Engineer: The target is an antitoxin Xre/MbcA/ParS-like toxin-binding domain from Gammaproteobacteria: MMGLREKMLSDSGMPGLQPRVEEIAQTLCEWTGSEDQAYQWYVEHPIASLWNKTAEQLVQEKDLVLVLDFLRSSDQLAQH

The starting binder is a nanobody, numbered sequentially along its chain: QVQLQESGGGLVQPGGSLRLSCTASESTISPYSVGWYRQISGKERELVARIAALGAGTDYSDSVKGRFTITRDNTKNTVYLQMNSLKRGDTAVYYCNAILSTVFSDREIWGQGTQVTVSS

Here is the predicted structure of the unmutated complex.
């Protein structure tokens, strides 16, 4: 079974994104509660403010940084 | 709560221009992705243009590409739709829509709409 980090790296098609992938994975695991729930969110959850694309779709479209920006923005809005 | 008010609609001749404004009150618009939708009489509401709060940019329906431009000015708490080369088929009620998403929740807010009528 492919883990979330391996899946994201594969979807991006680019080496060298490991620190960003790690930040995304840790953030999703923290907020969803588990690696399995983070994986499910990554592949299935449409992000309404990003035109109902999933994080998986965004990463496949070369927009991994946008996924990271979304999570950082969510943290600011949820935590403060 | 954020509240949205559209303005700038009216009667205009074919080929003319209008600028619609969507101004937020009670809170800032800056974290919201904003869209303009329109409802042509007897049809479902359809996307016209949208602009993301984040770096996803803008998106336009094929029917308005090259004629309409969406911009945001967070210092005025306003999103604009510049409508050029207007056609009779652009006659509709135009609605502003704002979406704020987090990992767990979405908030969606609609304005009340502004009428655009293209007629000679």
């Amino acid at each position: 079974m492919m883990g979330l980090r391996e899946k994201m790296l594969s979807d991006s098609g680019m080496p060298g994104l490991q620190p960003r992938v790690e930040e995304i994975a840790q953030t999703l695991c923290e907020w969803t509660g588990s690696e399995d729930q983070a994986y499910q969110w990554y592949v299935e959850h449409p992000i309404a403010s990003l035109w109902n694309k999933t994080a998986e779709q965004l990463v496949q479209e070369k927009d991994l940084v946008l996924v990271l920006d979304f999570l950082r923005s969510s943290d600011q809005l949820a935590q403060h | 709560q954020v509240q949205l008010q559209e303005s700038g609609g009216g009667l205009v001749q074919p080929g003319g221009s209008l600028r619609l404004s969507c101004t937020a009150s009670e809170s800032t618009i800056s974290p919201y992705s904003v869209g303009w939708y329109r409802q042509i009489s007897g049809k479902e509401r359809e996307l016209v243009a949208r602009i993301a709060a984040l770096g996803a940019g803008t998106d336009y329906s094929d029917s308005v590409k090259g004629r309409f431009t969406i911009t945001r000015d967070n210092t005025k708490n306003t999103v604009y739709l510049q409508m050029n080369s207007l056609k009779r088929g652009d006659t509709a009620v135009y609605y502003c829509n704002a979406i704020l998403s987090t990992v767990f929740s979405d908030r969606e807010i609609w304005g009340q709409g502004t009428q655009v009528t293209v007629s000679s």

Where do they meet?

Analyst: On the target's loop around A48, S49 and W51, and on helical residues including W31, W41, L66, F70, S74 and L77. The binder's CDR2 covers W51 and L66, CDR3 reaches from the loop to the helices, and CDR1 touches S49 and L77. All structures and outcomes here are model predictions, plausible but unverified by measurement.

Engineer: Does the first trial, D106P in CDR3, impair binding?

Analyst: Yes, predicted binding is badly impaired. The aspartate only grazes target A48, yet with proline the model cannot place the binder reliably. Proline may distort CDR3.

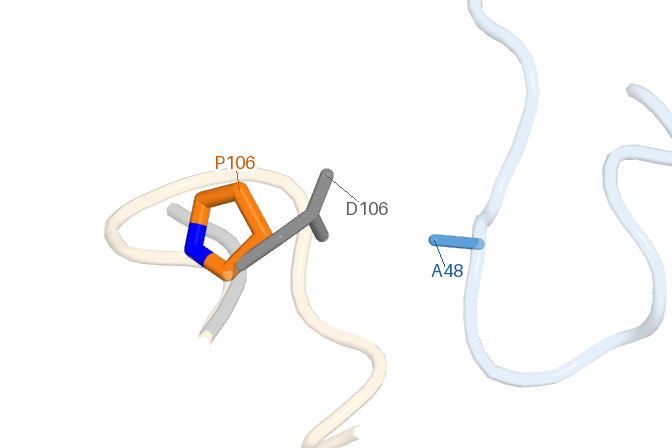
D106P overlaid on the earlier pose near target A48, with the old side chain gray, the new one orange and target residues blue. Only one of the repeated predictions is pictured each time, with dashes for its possible hydrogen bonds; some don't hold up in repeat predictions, and the text doesn't count them.

Engineer: Does V103G, also in CDR3, make the association less stable?

Analyst: Yes, much less stable in the model. Valine rests against target W31 and W41, and its backbone hydrogen-bonds to W41. Glycine yields no dependable pose, suggesting that this nonpolar side chain anchors the loop.

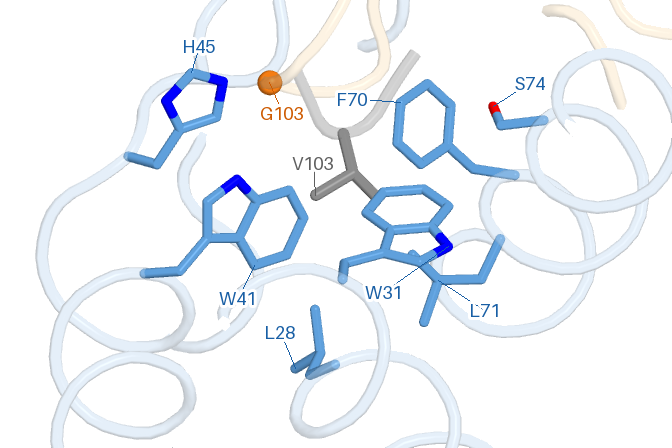
V103G among target residues including W31, W41 and F70.

Engineer: Does T28I in CDR1 cost us any binding?

Analyst: No, it gains predicted binding and becomes the working design. Neither residue keeps steady contact with the target, so the effect looks indirect. Binder A53 now lies against target S49 with a backbone-to-backbone hydrogen bond, and binder A56's backbone bonds to target W51, while binder S33 loses its bond to S49.

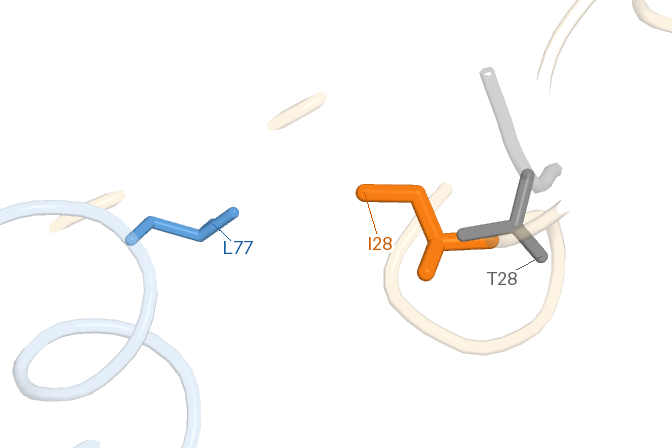
T28I near target L77, with the old binder overlaid on the new pose.

Engineer: Does G57N in CDR2 undermine what the working design does well?

Analyst: Yes, severely, by prediction. Asparagine presses on target W51, which glycine only brushes, but binder A56 loses its bond to W51 and binder L54 leaves target L66. A side chain here may displace its neighbors.

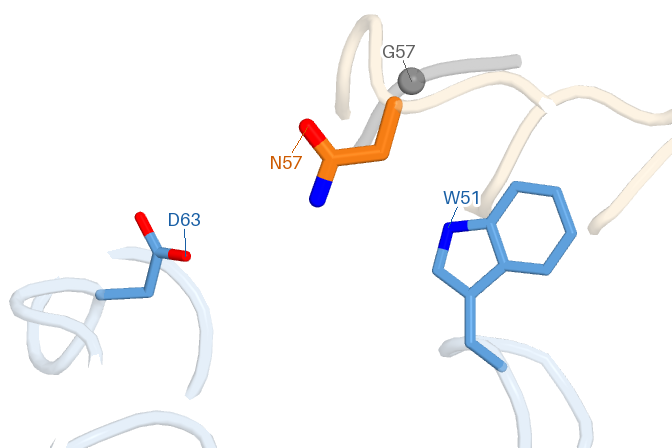
G57N with target W51 and D63.

Engineer: Is P31S in CDR1 likely to be harmful?

Analyst: No, likely neutral. Proline skims target S49 and S73 in the working design. Serine hydrogen-bonds to S73 without a clear predicted benefit, so proline stays.

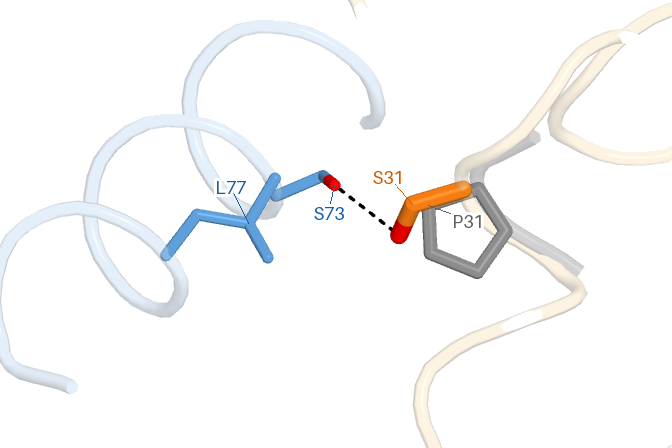
P31S with target S73 and L77.

Engineer: Does S101N in CDR3 impair binding?

Analyst: Yes, predicted binding falls sharply. Serine hydrogen-bonds to the backbone and side chain of target S49 and touches F70. Asparagine keeps these, adds contact with target I47 and A48, and bonds to A48's backbone. Those gains don't explain the decline, though the space may suit only a small residue.

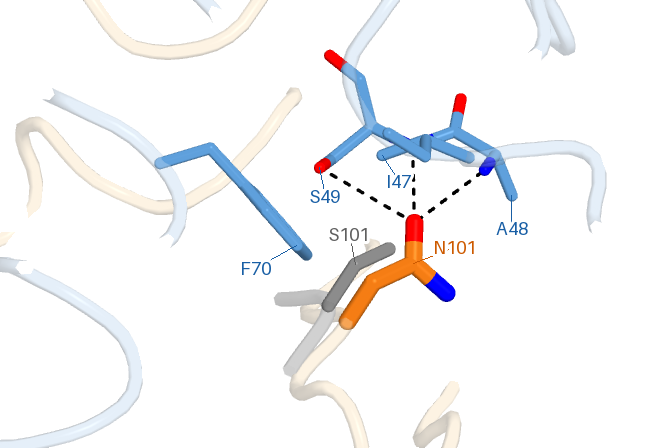
S101N with target I47, A48, S49 and F70.

Engineer: Does T58D in CDR2 destabilize the association?

Analyst: No, modelled stability is about the same. Both residues are at the fringe of target W51. Binder V103 picks up target S74 and binder F104 picks up target A78, but the swap isn't kept.

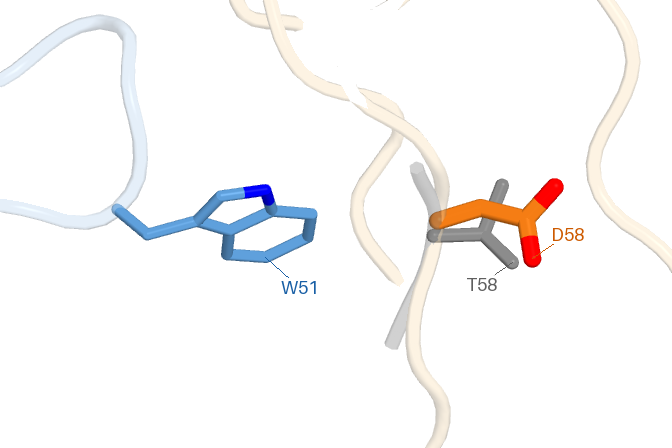
T58D beside target W51.

Engineer: Does R50G in CDR2 cost us anything?

Analyst: Yes, a great deal of predicted binding. Arginine lies against target W51, a good partner for its long, flat-ended cation, while glycine hardly reaches it. Binder A53 also leaves target S49, and binder L54 leaves target L66. New contacts, including a salt bridge from binder D59 to target K53, don't compensate.

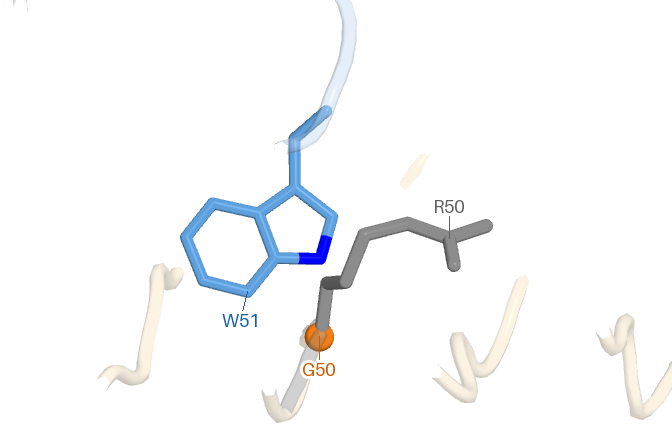
R50G beside target W51, with the old binder overlaid on the new pose.

Engineer: Does R50H undermine the working design?

Analyst: Yes, in the model, though less than glycine does. Histidine also makes only glancing contact with target W51. Both swaps suggest that arginine's reach, and perhaps its charge, matters.

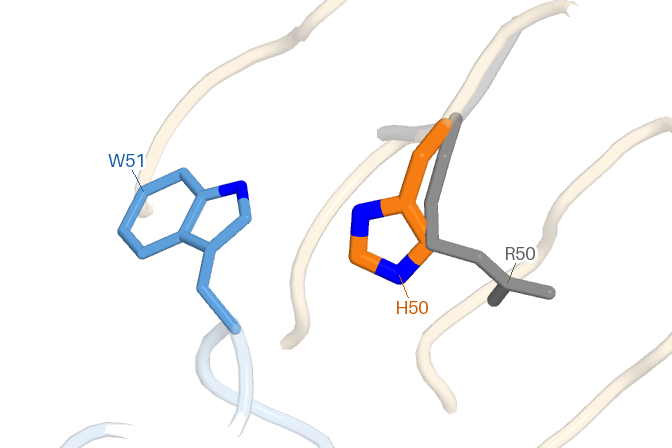
R50H beside target W51.

Engineer: Is G57P likely to harm binding?

Analyst: Yes, likely very harmful. Proline reaches target L66, but binder L54 loses that contact. Binder A53 comes away from target S49, although binder S33 regains its bond there. The rigid ring may reshape CDR2.

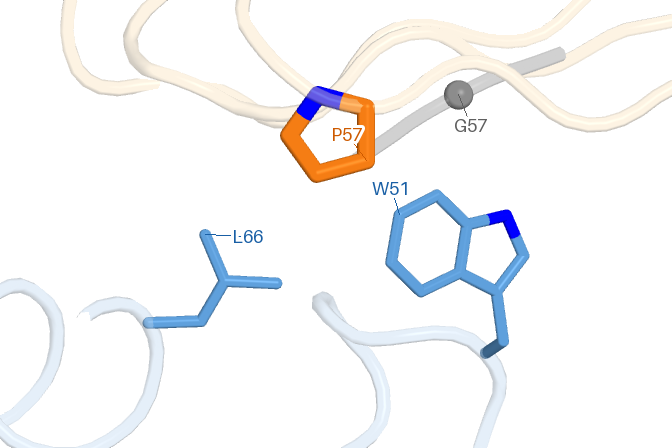
G57P with target W51 and L66.

Engineer: Does G57F impair binding?

Analyst: Yes, heavily, the model predicts. Glycine's light touch on target W51 gives way to no reliable pose. With polar, rigid and aromatic replacements all faring poorly, this position probably needs glycine's small size or backbone freedom.

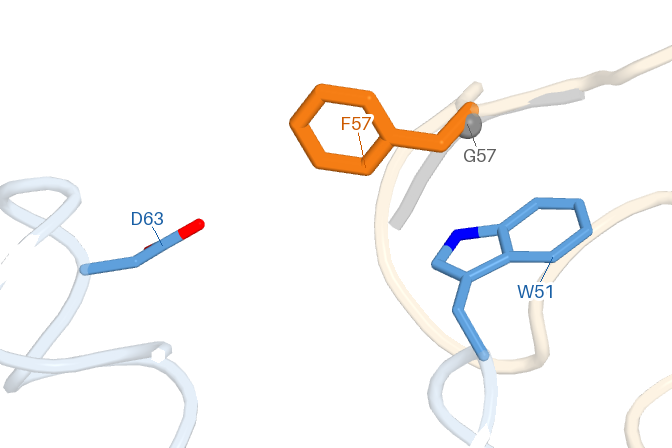
G57F overlaid on the earlier pose, with target W51 and D63.

Engineer: Does S101D make the association less stable?

Analyst: Yes, far less stable as computed. Aspartate contacts target I47, A48, S49 and F70 and bonds to A48's backbone, but serine's hydrogen bonds to S49 disappear. Since neutral asparagine also suffers, size is a likelier shared cause than charge.

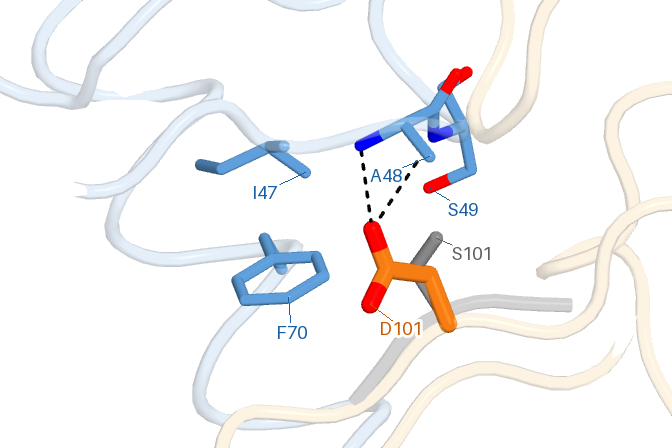
S101D with target I47, A48, S49 and F70.

Engineer: Does A56V in CDR2 cost us binding?

Analyst: Yes, the predicted loss is large. Valine touches target L66, but alanine's backbone bond to target W51 is gone, and binder S101 and D106 gaining contact with target A48 doesn't offset it. The branched side chain may push the backbone out of position.

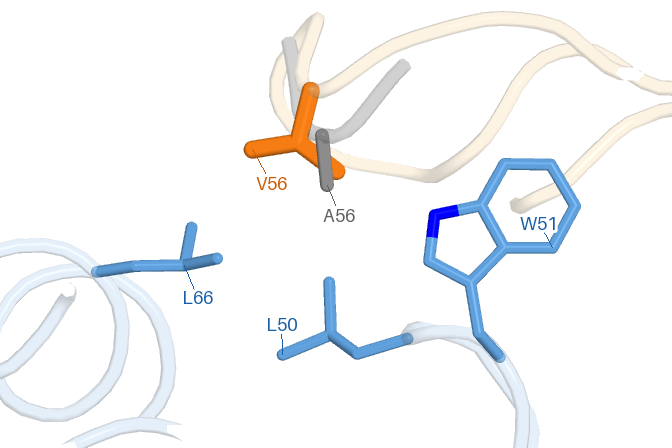
A56V with target L50, W51 and L66.

Engineer: Does S33D in CDR1 undermine the working design?

Analyst: Yes, drastically, in the prediction. Serine sits against target S49, and with aspartate no trustworthy pose emerges. A larger, charged group probably fits poorly so close to that loop.

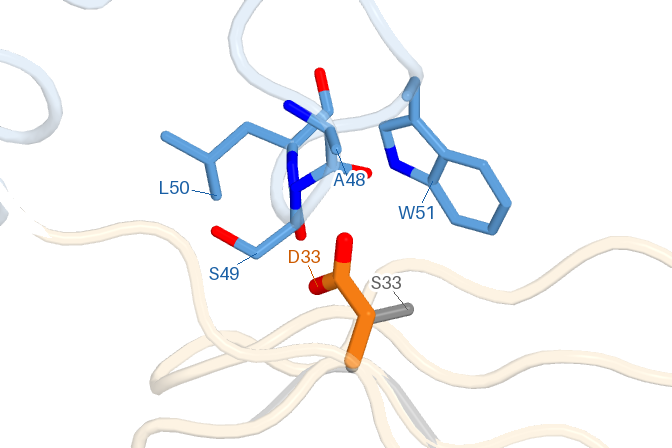
S33D overlaid on the earlier pose, with target A48, S49, L50 and W51.

Engineer: Is T102L in CDR3 likely to be harmful?

Analyst: No, likely beneficial, and it joins T28I in the working design. Threonine contacts target S74, while leucine keeps that and extends to L77, plausibly covering more nonpolar helix surface. Binder F104 also gains contact with target T32.

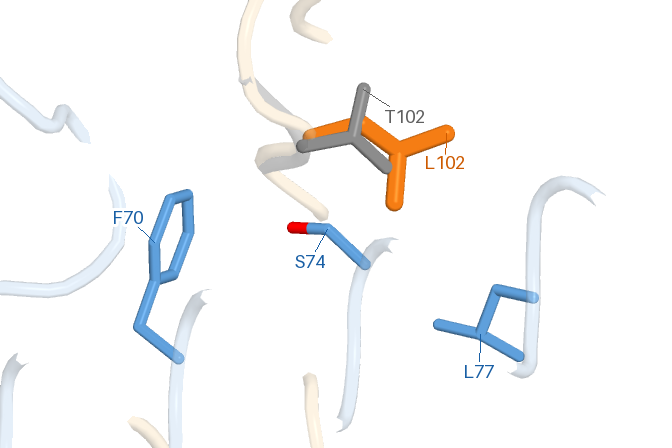
T102L with target F70, S74 and L77.

Engineer: Does D106Y impair binding?

Analyst: Yes, predicted binding drops steeply. Aspartate grazes target A48, and tyrosine makes no lasting contact, which explains little. Taken with the proline result, it suggests that aspartate supports CDR3's shape.

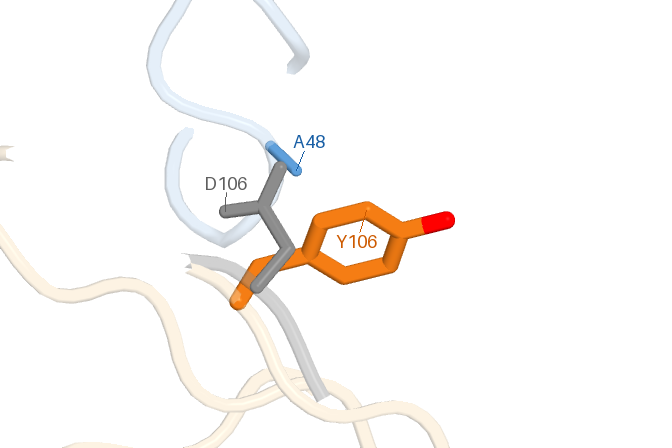
D106Y near target A48.

Engineer: Does L54I in CDR2 destabilize the association?

Analyst: Yes, greatly, in the model. Leucine nestles against target L66, D69 and F70, whereas isoleucine just brushes L66. Binder A56 also loses target L66, and binder I99 loses target S49. The two side chains are isomers, so shape probably decides the fit.

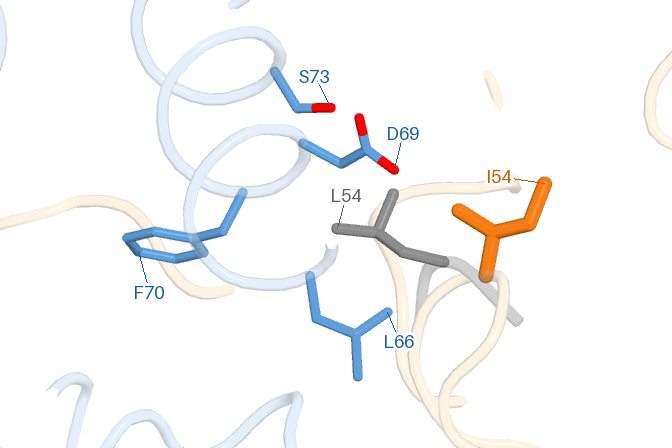
L54I with target L66, D69, F70 and S73.

Engineer: Does F104L in CDR3 cost us anything?

Analyst: No, it gains predicted binding and is kept. Phenylalanine touches target W31, T32 and W41, and leucine retains only W31. The contacts don't account for the gain, though a smaller side chain might sit more easily.

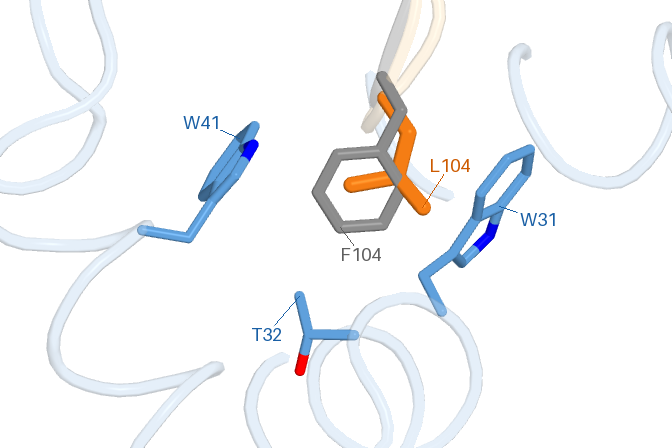
F104L with target W31, T32 and W41.

Engineer: Which design comes out best overall?

Analyst: T28I+T102L+F104L, which has a confidently modelled interface and is predicted to bind far better than the start: QVQLQESGGGLVQPGGSLRLSCTASESIISPYSVGWYRQISGKERELVARIAALGAGTDYSDSVKGRFTITRDNTKNTVYLQMNSLKRGDTAVYYCNAILSLVLSDREIWGQGTQVTVSS

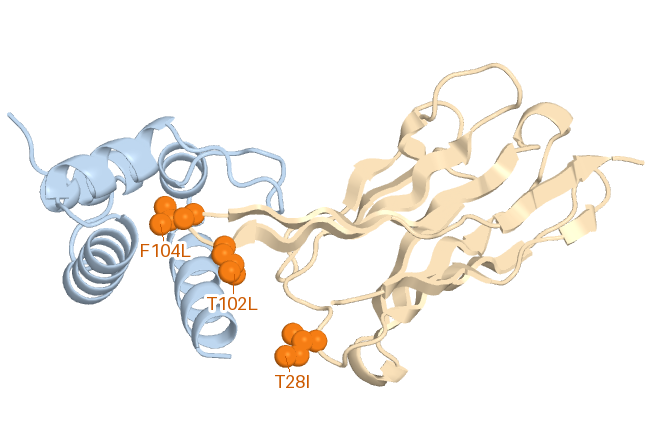
The final complex, with the target pale blue, the binder pale orange and side chains that differ from the start as orange spheres.

Engineer: What does this target want from a binder?

Analyst: Against its S49 and W51 loop, the predictions favor small residues and a long arginine. Binder S33 and S101 fit against S49, the backbones of binder A53 and A56 supply hydrogen bonds, G57 stays compact, and R50 lies on W51.

Against its helices, they favor nonpolar side chains of particular shapes: binder L54 on target L66 and F70, L102 on S74 and L77, V103 on W31 and W41, and L104 on W31. They also favor binder I28 and D106, despite little direct contact, while positions 31 and 58 tolerate the swaps tried.

They argue against enlarging binder positions 33, 56, 57 or 101, shortening R50, stripping V103's side chain or putting isoleucine at 54. Extra contacts alone are a poor guide to predicted binding here.